Designing a minibinder against Peptidase S51 from Blautia

The surface that the binder covered on Peptidase S51 from Blautia had two parts. One was an exposed strand edge beside a helix bearing basic and hydrophobic side chains. The other was a stretch of aspartate-rich loops around a small nonpolar patch. The 66-residue binder laid its extended N-terminal loop along the first and brought two helices against the second.

Target sequence: MGKIILTSQGLCTQMGDRLIHRAISDMGDRENKKILLVDIKKYRITEKLKDVCISMGFEKSNIFVTSEAEAGDFPDFFEYYYVTAGNTFEILKEIRIKKLAGLIKRSMLENNATYIGSSAGAMLAGIDVCLALDFDRDTEDLDDYRALSLFNGTVIPHYSKADLRRYIKNTDSDVLAGYDKIYSVNDNEALIGEFEKNRNVDFQRFSITR

Starting binder sequence: MDDDDFINYDDGVLVLKQKKSRFEFYLAKAYKRFKSALRRFLNGDESALRVVLRYLRFFRRFFRRR

No experiment stands behind these structures or binding outcomes; all are computed predictions. Each step edited the best design so far, called the incumbent, and was compared with it.

Step 1 changed Lys32 to Asn in the binder's first helix and Asp45 to Gln in the loop after it. Given these edits, predicted binding dropped. Lys32 had rested on the target's Cys130, Leu131, Leu133 and Val175 while forming a salt bridge with Asp134, and Asp45 had paired with the target's Arg137. The variant could not be placed confidently. Removing both charge pairs was a plausible cause, though their effects could not be separated. The starting design remained the incumbent.

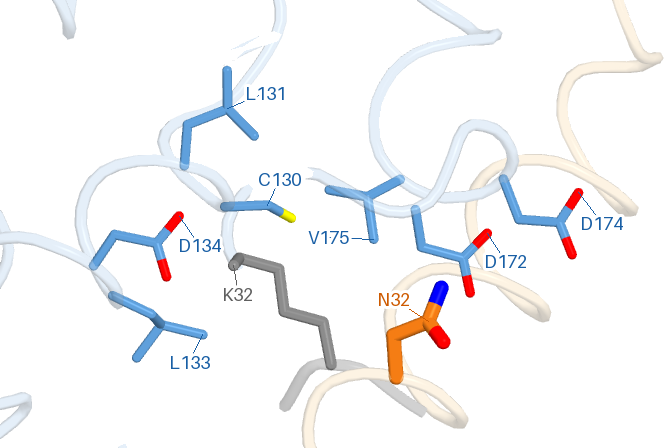
Lys32 to Asn near the target's Cys130, Leu133 and Asp134, with the old side chain gray, the new one orange and target residues blue. The close-ups each come from a single predicted structure, whose polar contacts are dashed; some don't hold up in repeat predictions, and the text doesn't count them.

Step 2 changed Arg33 to Ile in the first helix. The predicted binding call was a gain. The arginine had touched the target's Leu133 and Tyr145 and hydrogen-bonded to the backbone of Leu142 and Asp143. Isoleucine kept only the Tyr145 contact, while the binder's Arg40 gained a salt bridge to the target's Asp138 and the binder's Asp45 came close to the like-charged Asp141. A compact hydrophobic group may have suited the tyrosine and let the helix settle differently. The edit was carried forward.

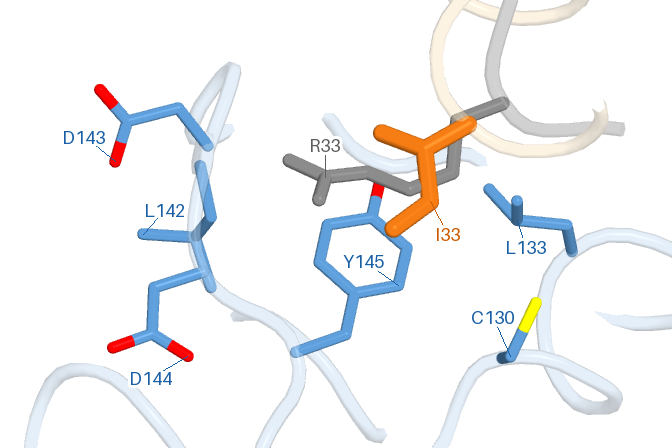
Arg33 to Ile near the target's Leu133, Leu142, Asp143 and Tyr145.

Step 3 changed Asp3 to Glu in the N-terminal loop and Ser47 to Arg in the second helix. For this variant, modelled binding probably improved. Asp3 had only grazed the target's Lys169, whereas the longer glutamate formed salt bridges with both Arg165 and Lys169. Arg47 replaced serine's hydrogen bond to the target's Asp141 with a salt bridge and also bonded to the backbone of Thr139. Each edit matched the local charge, so either could have helped, and both were kept.

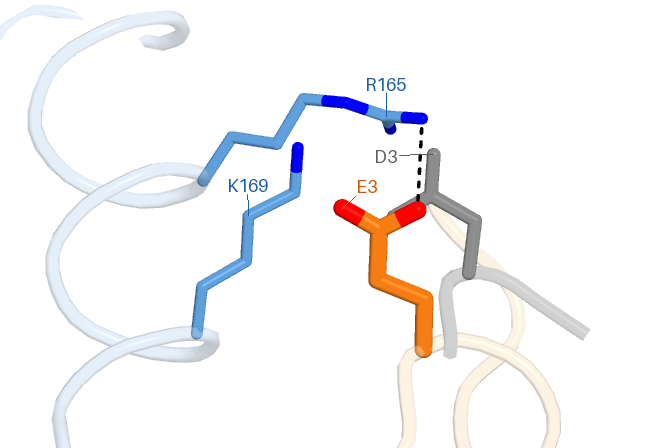
Asp3 to Glu beside the target's Arg165 and Lys169.

Step 4 changed the new Arg47 to Tyr. With this edit applied, binding was expected to stay about flat. Tyrosine lost the bond to the target's Thr139 and scarcely reached Asp141, which suggested that the arginine's contacts added little. The incumbent kept Arg47.

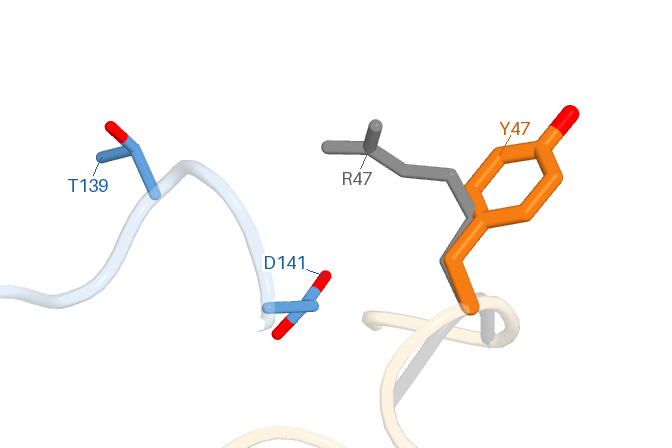
Arg47 to Tyr near the target's Thr139 and Asp141.

Step 5 changed Phe25 to Met and Lys32 to Asp in the first helix, and Tyr55 to Trp in the second. Following these edits, predicted binding was greatly reduced, and no reliable pose emerged. On the target, Phe25 had covered Gly178, Lys32 had paired with Asp134, and Tyr55 had hydrogen-bonded to the backbone of Asp143. A short acid in place of the lysine would be expected to repel Asp134, but the other edits could also have contributed. All were discarded.

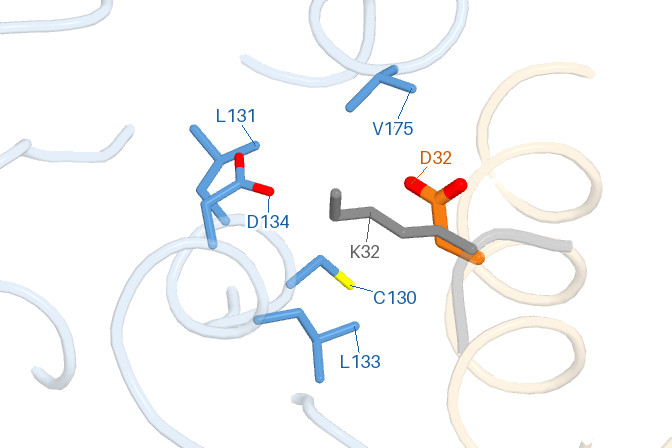
Lys32 to Asp near the target's Cys130, Leu133, Asp134 and Val175.

Step 6 changed Phe25 to Arg, Lys29 to Thr and Arg47 to Gln across the two helices. Computed binding fell with this combination. Arg25 still lay on the target's Gly178 and added contacts with Ile127, Asn152 and Asp180. Thr29, however, traded lysine's salt bridge with the target's Asp128 for a hydrogen bond and lost Cys130 and Tyr179, while Gln47 held no lasting contact. The binder's loop also shifted, gaining a backbone bond to the target's Asp180 but losing contacts with Ile168, Asp174 and Ala177. The new interactions apparently did not repay the losses, and the incumbent stood.

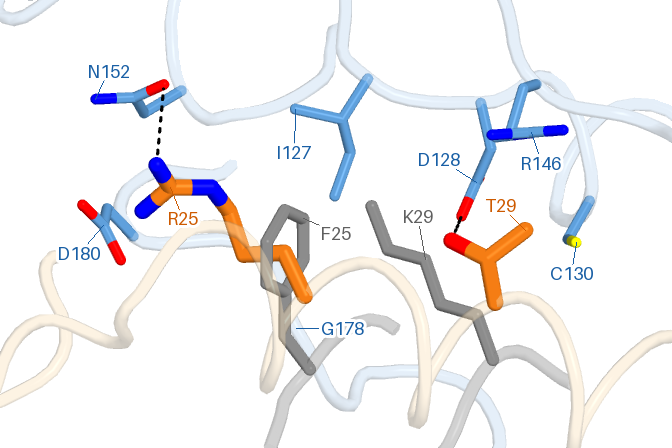
Lys29 to Thr and Phe25 to Arg near the target's Asp128, Gly178 and Asp180, with the old binder laid onto the new pose.

Step 7 changed Phe25 to Asn, Ala28 to Phe and Lys29 to Val, all in the first helix. The prediction for binding was a large loss. Ala28 had sat against the target's Asp174 and Val175, where a phenyl ring may not have fitted. The other edits removed the aromatic cover on the target's Gly178 and the charge partner of Asp128. With no dependable pose, none could be singled out, and none was kept.

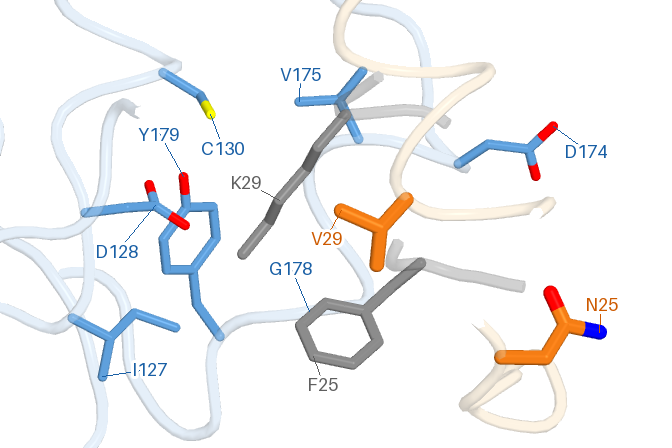
Lys29 to Val and Phe25 to Asn near the target's Asp128, Cys130 and Gly178, with the variant laid onto the earlier design's pose.

Step 8 changed the binder's loop residues Lys19 to Arg and Asp45 to Ala. In the model, binding probably deteriorated sharply, and the binder's placement became uncertain. The old contacts did not explain this: arginine could in principle have kept lysine's salt bridge to the target's Asp180, and alanine removed a like charge near Asp141. Asp45 might have supported the binder's own fold, but that was untested. The incumbent was unchanged.

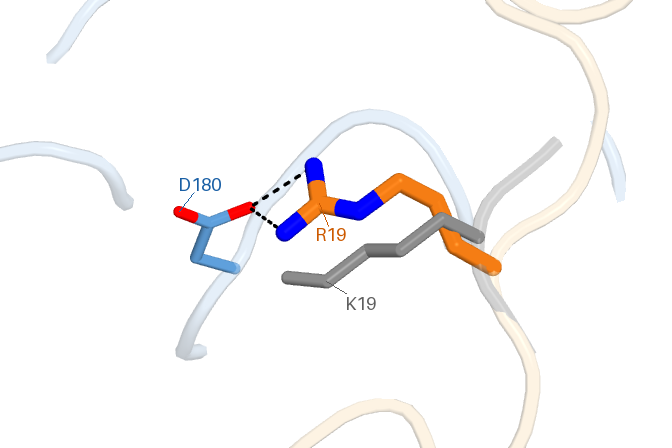
Lys19 to Arg beside the target's Asp180.

Step 9 changed Leu16 to Pro in the N-terminal loop. With proline there, binding was predicted to go up. Both residues rested on the target's Ala177, and the differences lay around them. The binder's Leu14 gained packing against the target's Ile182, Lys19 against Gly178, and Lys20 a backbone hydrogen bond with Ala177, although Glu3 and Lys29 each lost some packing. Proline restricts the backbone and may have held the loop in a shape that fitted. The edit joined the incumbent.

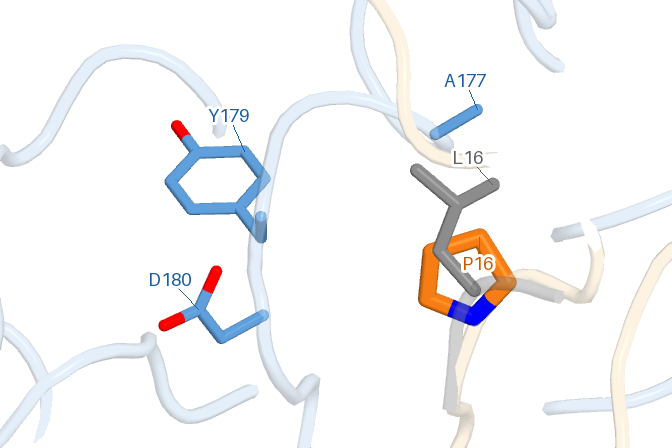
Leu16 to Pro near the target's Ala177, Tyr179 and Asp180.

Step 10 changed Tyr9 to Ile in the same loop. Afterwards, predicted binding was essentially unaltered. Isoleucine gave up tyrosine's hydrogen bond to the target's Arg165 but still lay against that residue and also reached Ile168, seemingly an even trade. The edit was not adopted.

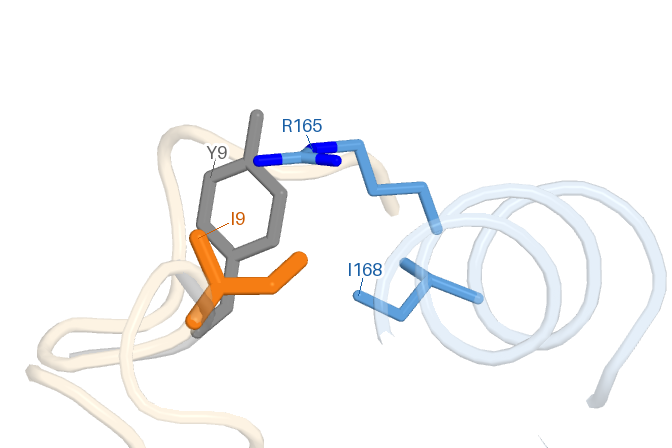
Tyr9 to Ile beside the target's Arg165 and Ile168.

Step 11 changed Asp10 to Glu in the N-terminal loop and Asn43 to Asp at the end of the first helix. Modelled binding stayed about level. Asp10 had formed a salt bridge with the target's Arg165 and a backbone hydrogen bond to Lys161, and glutamate held neither. Asp43 only brushed the target's Arg137, where asparagine had made no lasting contact. The Asp10 contacts therefore looked dispensable in this setting. Neither edit was kept.

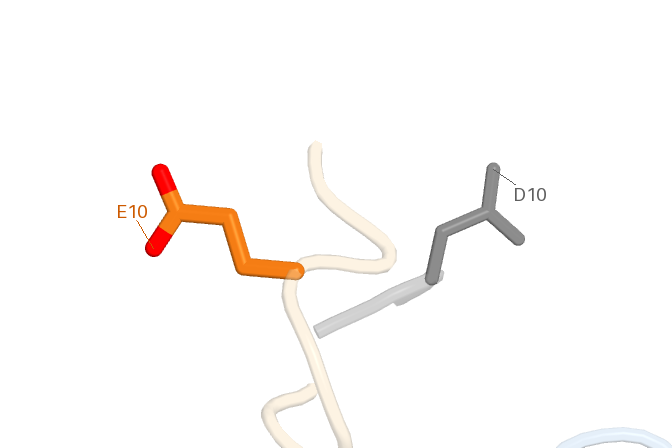
Asp10 to Glu, with the old binder laid onto the new pose and no target residue close enough to be drawn.

Step 12 changed Tyr9 to Ile and Lys20 to Leu in the N-terminal loop, and Phe62 to Tyr in the second helix. The computed binding call was a gain. Leu20 gave up a salt bridge with the target's Asp174 but kept the packing there and the backbone bond to Ala177, and added Gly178. Ile9 stayed against the target's Arg165, and position 62 made no stable contact either way. Elsewhere, the binder's Lys35 gained a salt bridge to the target's Asp172. Since Ile9 alone had been neutral, nonpolar packing by Leu20 was the likeliest explanation, although it was not isolated. All three were carried forward.

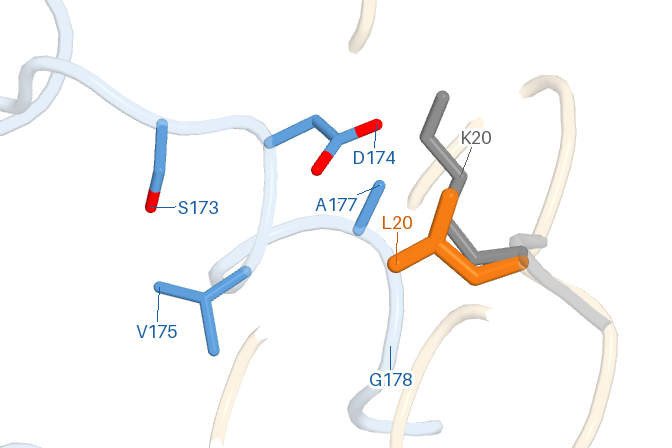
Lys20 to Leu near the target's Asp174, Ala177 and Gly178.

Step 13 changed Val13 to Glu in the N-terminal loop and Lys29 to Leu in the first helix. This variant's predicted binding probably worsened greatly. Val13 had packed against Lys181 and Tyr183 on the target's strand, and Lys29 had paired with the target's Asp128. No trustworthy pose remained, either edit could have been responsible, and both were dropped.

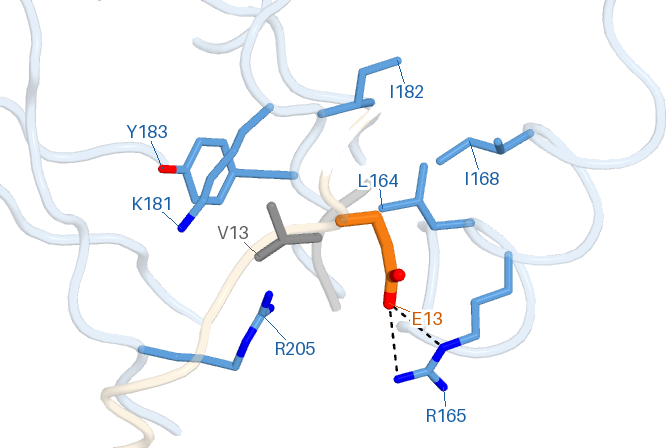
Val13 to Glu near the target's Lys181, Ile182 and Tyr183.

Step 14 combined Val13 to Glu with Asn43 to Asp. With these applied, binding was expected to go down steeply. Again the binder had no convincing placement. Asn43 had lacked a stable target contact and its replacement had been tolerated in step 11, so suspicion fell on the loss of valine's packing. The incumbent stood.

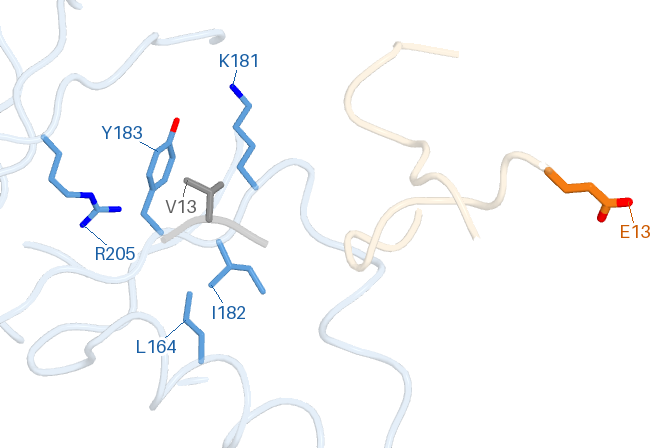
Val13 to Glu near the target's Lys181 and Tyr183, with the variant laid onto the earlier design's pose.

Step 15 changed Val13 to Glu alone. Following this edit, computed binding was greatly reduced and the pose was again unresolved, so it sufficed to account for the preceding two losses. Val13 sat between the binder's Gly12 and Leu14, whose backbones hydrogen-bonded to the target's Ser184 and Ile182. Valine favors an extended backbone and offers a nonpolar surface to the target's Tyr183. Glutamate presumably served less well in both roles, despite the positive Lys181 nearby, and was rejected.

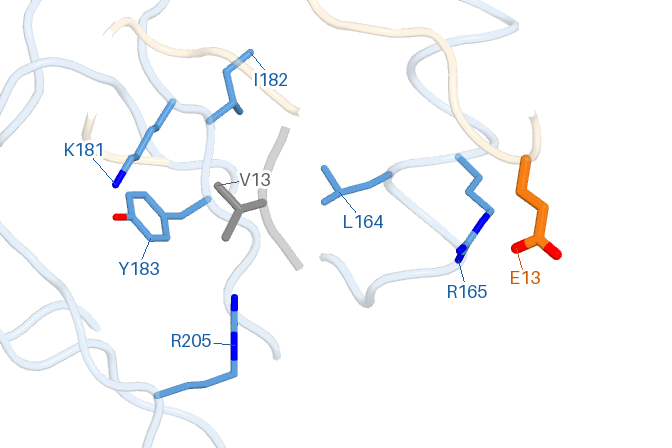
Val13 to Glu beside the target's Lys181, Ile182 and Tyr183, with the variant laid onto the earlier design's pose.

The best design overall was the one from step 12. It carried Asp3 to Glu, Tyr9 to Ile, Leu16 to Pro, Lys20 to Leu, Arg33 to Ile, Ser47 to Arg and Phe62 to Tyr. Its interface was modelled with confidence, and it was predicted to bind far better than the start.

Final binder sequence: MDEDDFINIDDGVLVPKQKLSRFEFYLAKAYKIFKSALRRFLNGDERALRVVLRYLRFFRRYFRRR

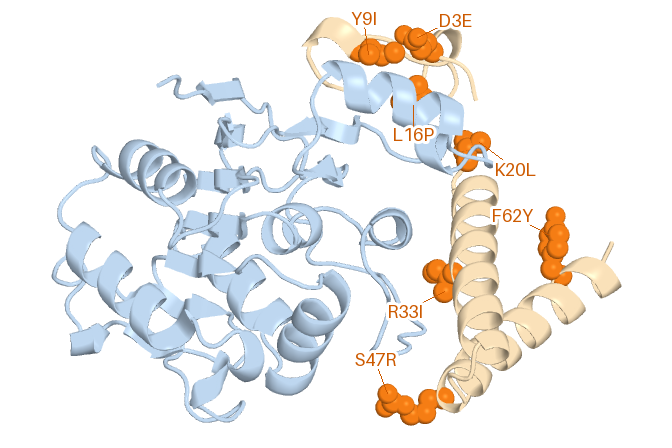
The whole final complex, with the target pale blue, the binder pale orange and side chains that differ from the start as orange spheres.

The predictions favored a binder that paired its backbone with the target's strand through Gly12 and Leu14, with valine at 13 against the target's Lys181 and Tyr183, and Leu14 against Leu164, Ile168 and Ile182. They favored proline at binder position 16 on the target's Ala177 and isoleucine at 33 on Tyr145, each supported by a single edit. Leucine at 20 over the target's Ala177 and Gly178, and glutamate at 3 facing Arg165, were favored only as parts of combinations.

On the first helix, the preferred designs kept Phe25 and a small Ala28 against the target's Val175, with Lys29 and Lys32 reaching its Asp128 and Asp134. Binder positions 9, 10, 43 and 47 tolerated the alternatives tried in the neutral steps. The clearest thing to avoid was glutamate at 13. Replacing Phe25, Ala28, Lys29, Lys32 or Asp45, or changing Lys19 or Tyr55, also went with weaker predicted binding, though always alongside other edits.